The target is the sulfurtransferase-like selenium metabolism protein YedF from Heliorestis.

Target sequence: MKKTETMTLPESYTVGSEESITSVETDLVLHKSTIYFLKSDSIGQGSEELGKVLIKSFFYTLAEADQVPGTIILLNRAVLLACEESPVLESLLALEERGTQILSCGTCLDYYKMKEKVVSGKVSNMYTLVELLNSATKVVSL

Starting binder, the first working design: VLSEERFLRIVRRLVRRFAKKGMSRRRFERIARVMIRRAREDYSERVLREVIRRFEEALRRAQ

Structure prediction before any mutation:
């Protein structure tokens, strides 16, 4: 054995036995009806420097929370959060593992020329995003 | 969809962060599961095996 329990926080991970089951539920967008809707790569309208710190802290905390949203919608400048150089990429990937669907506006990605650099989640379109927002039970806009 | 080259660059960066203690083992294992699933869905079998190998080696070295 090698997943030796260390003296810290031992979390065993058995390579080769993870995610061996194809989950039909991963495509059920309406199963979790809470949506986090982000329009920028920073939080708040004060200091830009602080807003960038806050968005990192927010996503780190969210990815460790007991409950996670069913969907995160990234619009406008927020699409950069899902891309190759994003400071929150690790948090978004962790949220994906928890079951969160991450959707980035395709038109916005085209504008920023980042469509080929999306790492977390999938590219979506305005029809899908509007439908999701209209059917959501709760929308948290940041 | 990311090119194979960009996808593997991201994998290497994540492994490096874990090796330098930049993220917890629990967080790294979660990320590995997502990246392996993405490799399985979007890339060749060769890329999938390389991604699995890199994550397994990183976890083994951290013991």
């Amino acid at each position: 054995m090698k997943k030796t329990e260390t003296m810290t926080l031992p979390e065993s991970y058995t390579v080769g036995s993870e995610e061996s089951i194809t989950s039909v539920e991963t495509d059920l967008v309406l199963h979790k009806s809470t949506i986090y809707f982000l329009k920028s790569d920073s939080i708040g309208q004060g200091s830009e420097e602080l807003g960038k710190v806050l968005i990192k802290s927010f996503f780190y905390t969210l990815a460790e929370a007991d409950q996670v949203p069913g969907t995160i919608i990234l619009l406008n400048r927020a699409v950069l959060l899902a891309c190759e150089e994003s400071p929150v990429l690790e948090s978004l990937l962790a949220l994906e593992e928890r079951g969160t669907q991450i959707l980035s506006c395709g038109t916005c990605l085209d504008y920023y020329k980042m469509k080929e650099k999306v790492v977390s989640g999938k590219v979506s379109n305005m029809y899908t995003l509007v439908e999701l927002l209209n059917s959501a039970t709760k929308v948290v806009s940041l | 969809v990311l090119s194979e080259e960009r996808f593997l660059r991201i994998v290497r960066r994540l492994v490096r962060r874990f090796a330098k203690k930049g993220m917890s083992r629990r967080r790294f294992e979660r990320i590995a599961r997502v990246m392996i699933r993405r490799a399985r869905e979007d890339y060749s079998e060769r890329v999938l095996r390389e991604v699995i190998r890199r994550f397994e080696e990183a976890l083994r070295r951290a013991q």

Every structure and every verdict on binding below is a computer prediction, with no laboratory affinity measurement behind it.

Problem: Two mutations on the binder's second helix are made together: isoleucine in place of Arg27 and leucine in place of Arg38. Arg27 lies against the target's Tyr60 and Ala94 and forms a salt bridge with its Glu64. Arg38 pairs with the target's Glu96 and hydrogen-bonds to the backbone of its Val119. If the pair were adopted, would it be worth keeping for predicted binding?

Solution: No, predicted binding declines sharply, and the working design stays as it was. The model finds no reliable placement for this variant, so its contacts can't be read. A likely reason is that two greasy side chains cannot replace two positive charges facing glutamates. The test does not separate the two positions.

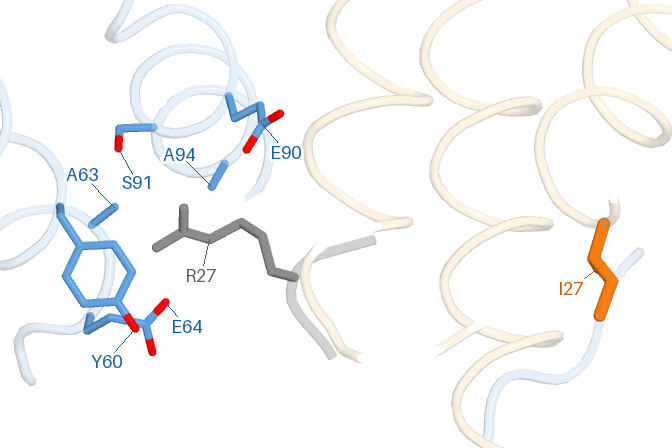
Isoleucine in place of the binder's Arg27, laid onto the earlier design's pose, near the target's Tyr60, Glu64 and Ala94; the old side chain is gray, the new one orange and the target's residues blue. Each close-up shows one of several predicted models, with close polar atoms joined by dashes; only those that persist from model to model count as bonds in the text.

Problem: The next design puts histidine in place of Arg6, on the first helix, and lysine in place of Ile31, on the second. Arg6 pairs with the target's Glu84 and lies along its Lys117, a neighbor of like charge. Ile31 rests on the target's Glu90 and Leu93. State whether the pair is favourable or unfavourable for predicted binding.

Solution: Unfavourable, by a wide margin in the prediction, so neither mutation is carried forward. Again no dependable pose emerges. Lysine probably suits position 31 poorly because it sets a charge where a greasy side chain had met Leu93, though the histidine may share the blame.

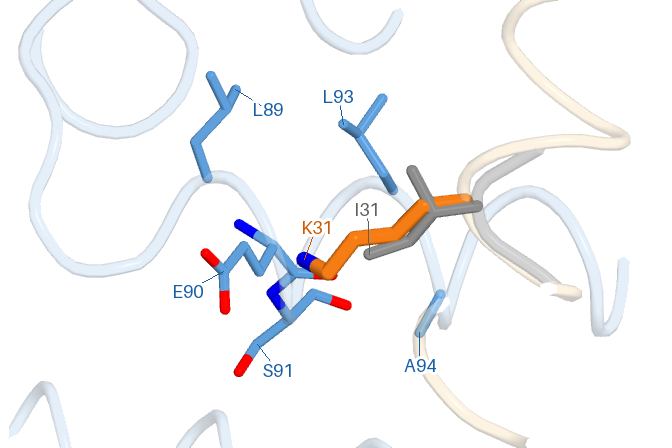
Lysine in place of the binder's Ile31, laid onto the earlier design's pose, near the target's Glu90 and Leu93.

Problem: Tryptophan now stands in place of Arg6, the partner of the target's Glu84, and methionine in place of Ala32, a second-helix residue that only grazes the target's Tyr13. Is this variant predicted to be a weaker or stronger partner for the target?

Solution: Weaker, it appears, and by a large predicted margin; the working design is unchanged. The modelled pose is too uncertain to list new contacts. Tryptophan is large and uncharged, so it likely gives up the pairing with Glu84, but the methionine's part is unknown.

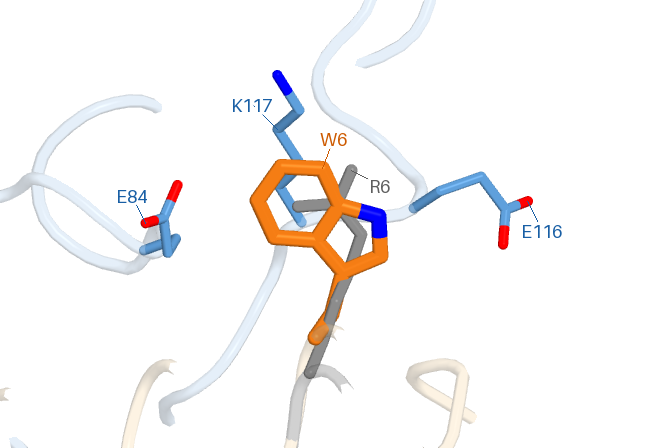
Tryptophan in place of the binder's Arg6, near the target's Glu84, Glu116 and Lys117.

Problem: Glutamate takes the place of Arg6, reversing its charge, and tyrosine the place of Arg26, a second-helix residue with no lasting contact with the target. In which direction does this pair push predicted binding?

Solution: Downward, plainly, and the working design stands. The binder shifts in the model. Glu6 makes only slight contact with the target's Lys115 and Glu116, Tyr26 still touches nothing steadily, and the binder's Arg27 loses its contact with the target's Ala94. A negative side chain cannot form the old salt bridge with Glu84, which probably contributes.

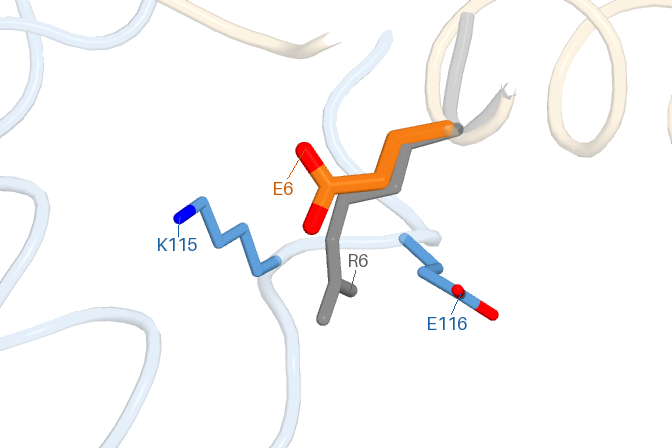
Glutamate in place of the binder's Arg6, with the old binder laid onto the new pose, near the target's Lys115 and Glu116.

Problem: Phenylalanine goes in place of Leu2, in the loop before the first helix, and tyrosine in place of Glu29 on the second. Leu2 nestles against the target's Lys117, Val118 and Val119; Glu29 has only a faint contact with its Tyr13. Do these mutations do anything to predicted binding at all?

Solution: Yes, they are predicted to weaken it, and they are dropped. Yet the contacts look richer: Phe2 keeps all three neighbors and adds the target's Glu116, while Tyr29 meets its Leu9 and Tyr13. The binder also shifts, and its Arg27, Ile52 and Glu56 gain contacts. Nothing in this list explains the decline.

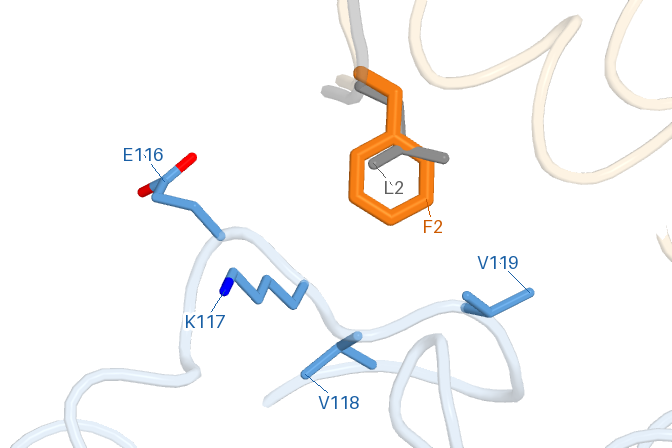
Phenylalanine in place of the binder's Leu2, with the old binder laid onto the new pose, near the target's Glu116, Lys117, Val118 and Val119.

Problem: Tyrosine replaces two arginines at once, Arg13 on the first helix and Arg38 on the second. Arg13 hydrogen-bonds to the backbone of the target's Glu84 and pairs with its Glu85; Arg38 pairs with Glu96 and reaches the backbone of Val119. If adopted, would this design be worth keeping for predicted binding?

Solution: No, predicted binding falls heavily, and both arginines stay. No trustworthy pose is available. Tyrosine is polar but carries no positive charge, so both salt bridges are probably lost; which loss matters more remains open.

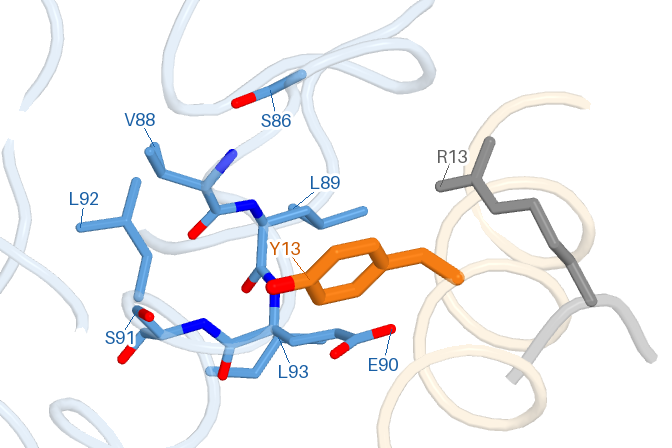
Tyrosine in place of the binder's Arg13, laid onto the earlier design's pose, with target residues including Ser86, Leu89 and Glu90.

Problem: On the second helix, leucine comes in place of Glu29 and serine in place of Arg30. Glu29 barely meets the target's Tyr13. Arg30 lies on the target's Glu97 and Arg98, pairing with the first and sitting close to the like charge of the second. State whether the pair is favourable or unfavourable for predicted binding.

Solution: Neither; the prediction looks neutral, and the working design is kept. Leu29 now touches the target's Met7, and Ser30 still touches Glu97 but without a salt bridge. The pose moves, and the binder's Arg27 loses its contact with Tyr60. Perhaps losing the attraction to Glu97 is offset by relief from Arg98.

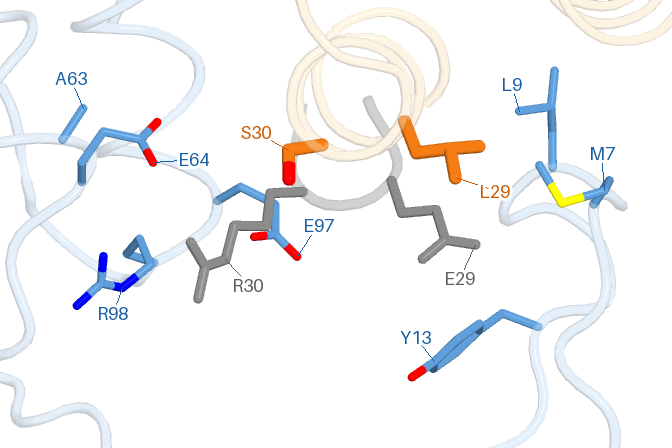
Serine in place of the binder's Arg30 and leucine in place of its Glu29, near the target's Met7, Tyr13, Glu97 and Arg98.

Problem: Arginine is placed in place of Leu14, which sits on the first helix against the target's Glu90, and histidine in place of Ile36, a second-helix residue just brushing the target's Tyr13. Is this variant predicted to be a weaker or stronger partner?

Solution: Weaker, it appears, by a large predicted margin, so the working design is retained. The model gives no firm placement. Charge alone does not explain this, since arginine could in principle attract Glu90. Swapping two greasy side chains for polar ones may be the trouble, but the contacts cannot confirm it.

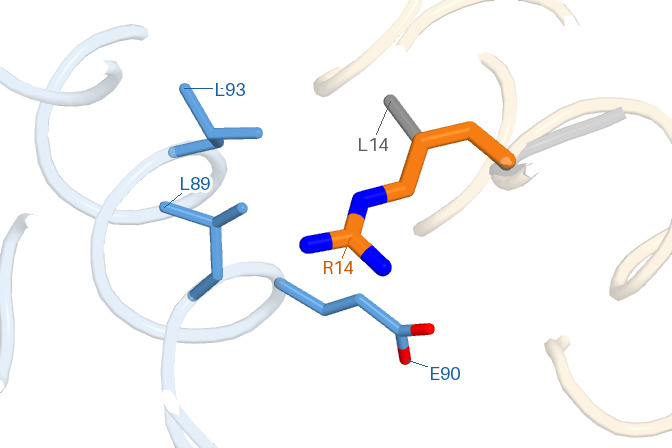
Arginine in place of the binder's Leu14, laid onto the earlier design's pose, near the target's Leu89, Glu90 and Leu93.

Problem: Isoleucine replaces both Arg9, on the first helix, and Arg30, on the second. Arg9 pairs with the target's Glu84; Arg30 pairs with its Glu97 and lies near its Arg98. In which direction does this design push predicted binding?

Solution: Downward, and far; neither mutation is kept. With no reliable pose, the new contacts are unknown. Isoleucine cannot form a salt bridge with either glutamate, a probable cause, though the shares of positions 9 and 30 are not separated.

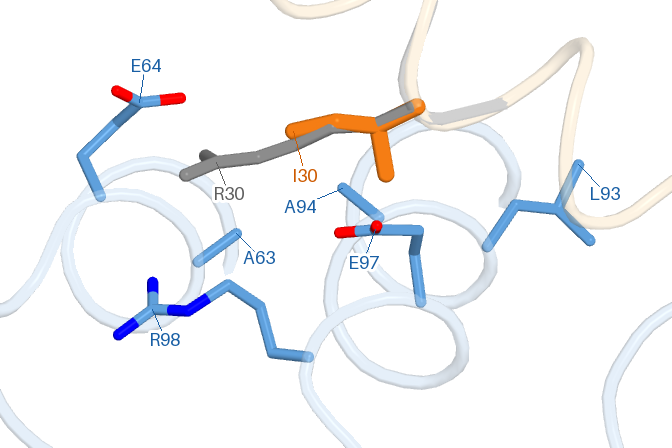
Isoleucine in place of the binder's Arg30, laid onto the earlier design's pose, near the target's Ala94, Glu97 and Arg98.

Problem: Valine is set in place of Ile31, which rests on the target's Glu90 and Leu93, and glycine in place of Glu45, a third-helix residue with no steady contact with the target. Do these mutations do anything to predicted binding at all?

Solution: Yes, they are predicted to strengthen it, and this variant becomes the working design. Val31 keeps the contacts with Glu90 and Leu93, Gly45 touches nothing on the target, and after a shift in pose the binder's Arg30 also meets Ala94. Valine is smaller but still greasy, which fits the preserved contact. Which mutation brings the gain is not shown.

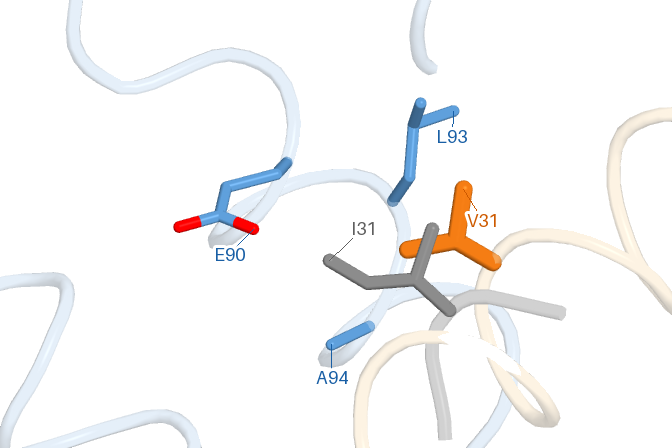
Valine in place of the binder's Ile31, near the target's Glu90, Leu93 and Ala94.

Problem: On this new working design, tyrosine goes in place of Arg6 and asparagine in place of Arg30. Arg6 pairs with the target's Glu84 near its Lys117; Arg30 touches Ala94, Glu97 and Arg98 and pairs with Glu97. If adopted, would the pair be worth keeping for predicted binding?

Solution: No, predicted binding drops steeply, and the working design holds. Tyr6 does hydrogen-bond to Glu84 and to the backbone of Lys117, and Asn30 still touches Ala94 and Glu97. The binder's Arg37 even gains a salt bridge with Glu97. But the pose shifts and the binder's Leu2 loses Lys117 and Val119. Hydrogen bonds from neutral side chains may not make up for the lost charge pairs.

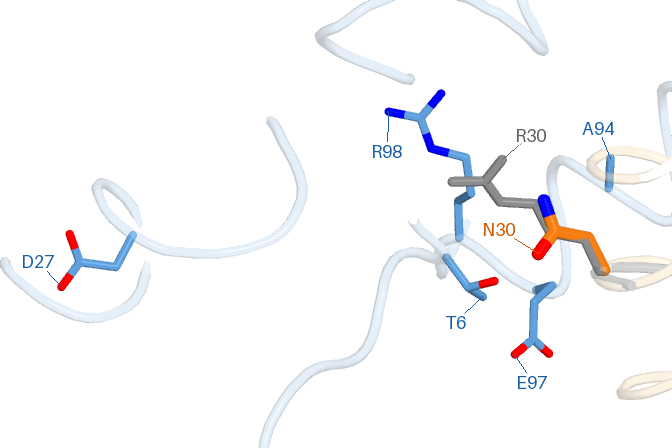
Asparagine in place of the binder's Arg30, near the target's Ala94, Glu97 and Arg98.

Problem: Serine replaces Arg27 and Arg38 together. In the working design Arg27 pairs with the target's Glu64, hydrogen-bonds to Ser91 and to the backbone of Tyr60, and lies on Tyr60 and Ala94. Arg38 pairs with Glu96 and reaches the backbone of Val119. State whether the pair is favourable or unfavourable for predicted binding.

Solution: Unfavourable, with a large predicted loss, so both arginines remain. No confident placement is found. Serine is short and uncharged, so it probably cannot stand in for either arginine, but the two effects stay entangled.

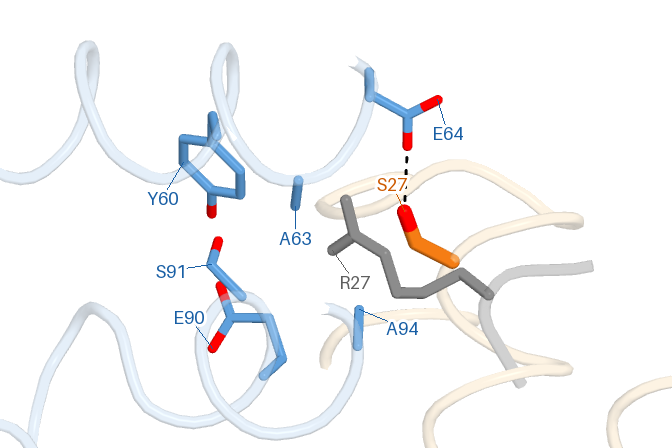
Serine in place of the binder's Arg27, near the target's Tyr60, Glu64, Ser91 and Ala94.

Problem: Arginine enters in place of Ile10, which packs on the target's Glu84 and Val119 from the first helix, and methionine in place of Arg27, the partner of Glu64. Is this variant predicted to be a weaker or stronger partner?

Solution: Weaker, it appears from the prediction, and it is set aside. Arg10 hydrogen-bonds to the backbone of the target's Lys115, Glu116 and Val118, while Met27 settles on Leu89 and Glu90. The pose shifts, and the binder's Leu2 and Val34 each lose a contact. Methionine cannot pair with Glu64, a plausible part of the loss.

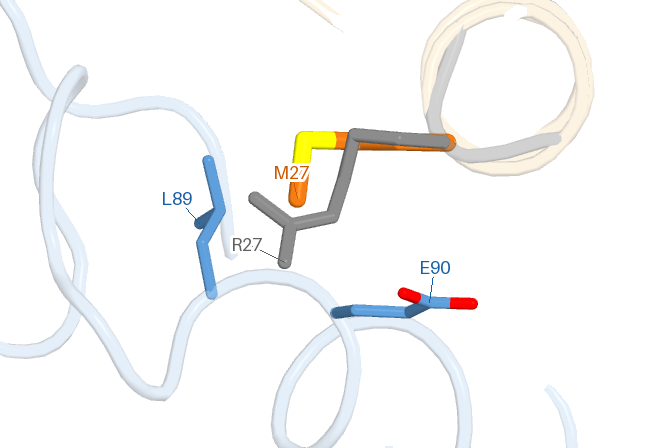
Methionine in place of the binder's Arg27, with the old binder laid onto the new pose, near the target's Leu89 and Glu90.

Problem: On the second helix, alanine comes in place of Phe28, which has no steady contact with the target, and lysine in place of Arg38, which pairs with the target's Glu96 and hydrogen-bonds to the backbone of Val119. In which direction does this design push predicted binding?

Solution: Upward, plainly, and it becomes the working design. Lys38 keeps both the salt bridge and the backbone hydrogen bond, as its positive charge would suggest; Ala28 still touches nothing. Since the listed contacts are unchanged, they do not explain the gain or say which mutation supplies it.

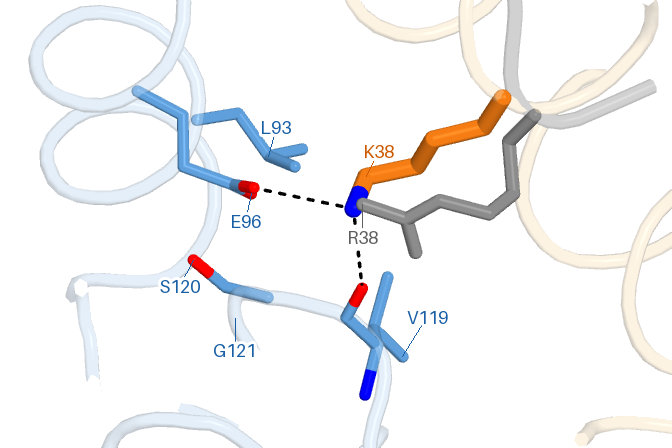
Lysine in place of the binder's Arg38, near the target's Glu96 and Val119.

Problem: Alanine takes the place of Val11, on the first helix, and tyrosine that of Leu48, on the third. Neither original residue has a steady contact with the target. Do these mutations do anything to predicted binding at all?

Solution: Yes, they are predicted to weaken it greatly, and the working design is unchanged. Neither new residue gains a steady contact, yet the pose shifts. The contacts do not explain the result; a disturbance within the binder itself is possible.

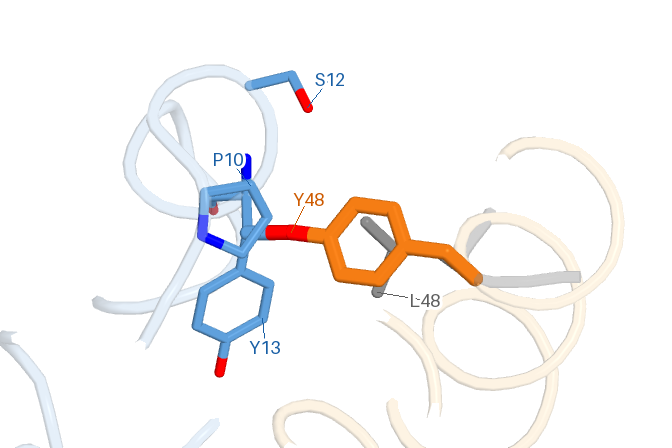
Tyrosine in place of the binder's Leu48, with the old binder laid onto the new pose, near the target's Pro10, Ser12 and Tyr13.

Problem: Alanine is put in place of Leu2, the loop residue resting on the target's Lys117 and Val119, and leucine in place of Arg54, a third-helix residue without steady contact. If adopted, would the pair be worth keeping for predicted binding?

Solution: No, predicted binding declines severely, and the pair is rejected. Ala2 and Leu54 touch nothing steadily. The pose shifts, and the binder's Arg6 and Arg30 lose their salt bridges with Glu84 and Glu97. Alanine is probably too small to hold leucine's greasy contact, though the Arg54 mutation may also contribute.

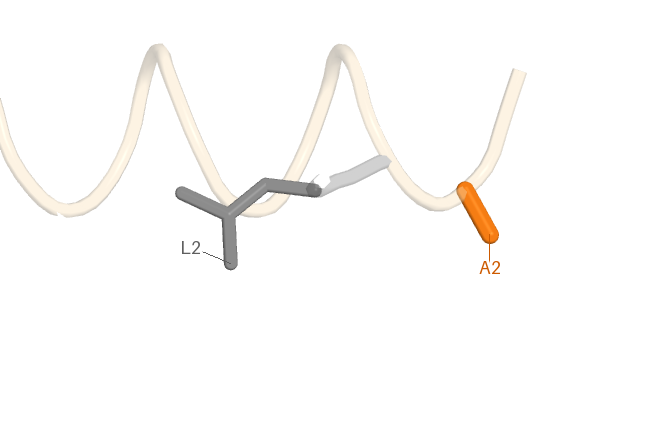
Alanine in place of the binder's Leu2, with the old binder laid onto the new pose; no target residue is close enough to be drawn.

The best design overall is the last working design, which carries valine at 31, glycine at 45, alanine at 28 and lysine at 38. It is predicted to bind far better than the starting binder.

Final binder: VLSEERFLRIVRRLVRRFAKKGMSRRRAERVARVMIRKAREDYSGRVLREVIRRFEEALRRAQ

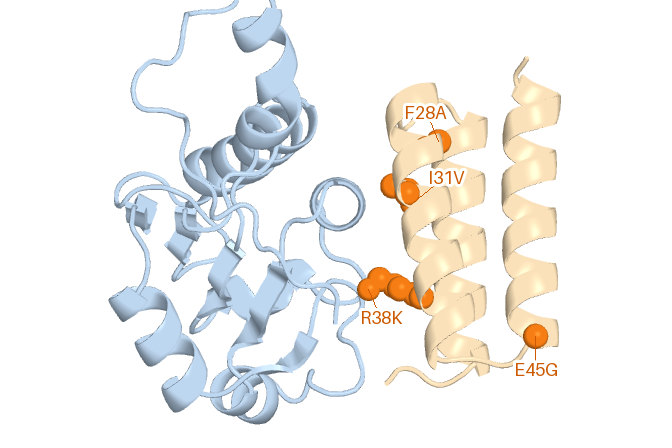
The whole final complex, with the target pale blue, the binder pale orange and the side chains that differ from the start shown as orange spheres.

What does this target want from a binder? The predictions favor positive side chains facing its glutamates: arginine at 6 and 13 for Glu84 and Glu85, arginine at 27 for Glu64, and arginine or lysine at 38 for Glu96. Every uncharged or negative replacement tried at these positions comes with a predicted loss, though always beside a second mutation. Position 30 is less clear, since serine there is part of a neutral pair while isoleucine and asparagine appear in losing ones. Arg17 and Arg33 also pair with Glu90 and Glu97 in the final model, but neither is tested.

Between these charges, the predictions favor greasy side chains: leucine at 2 over phenylalanine or alanine, isoleucine at 10, leucine at 14, and valine or isoleucine rather than lysine at 31. The safest course is to avoid removing positive charges near the glutamates or placing charge at the greasy positions, and to treat residues far from the target with care, because changes there can also accompany a large predicted loss.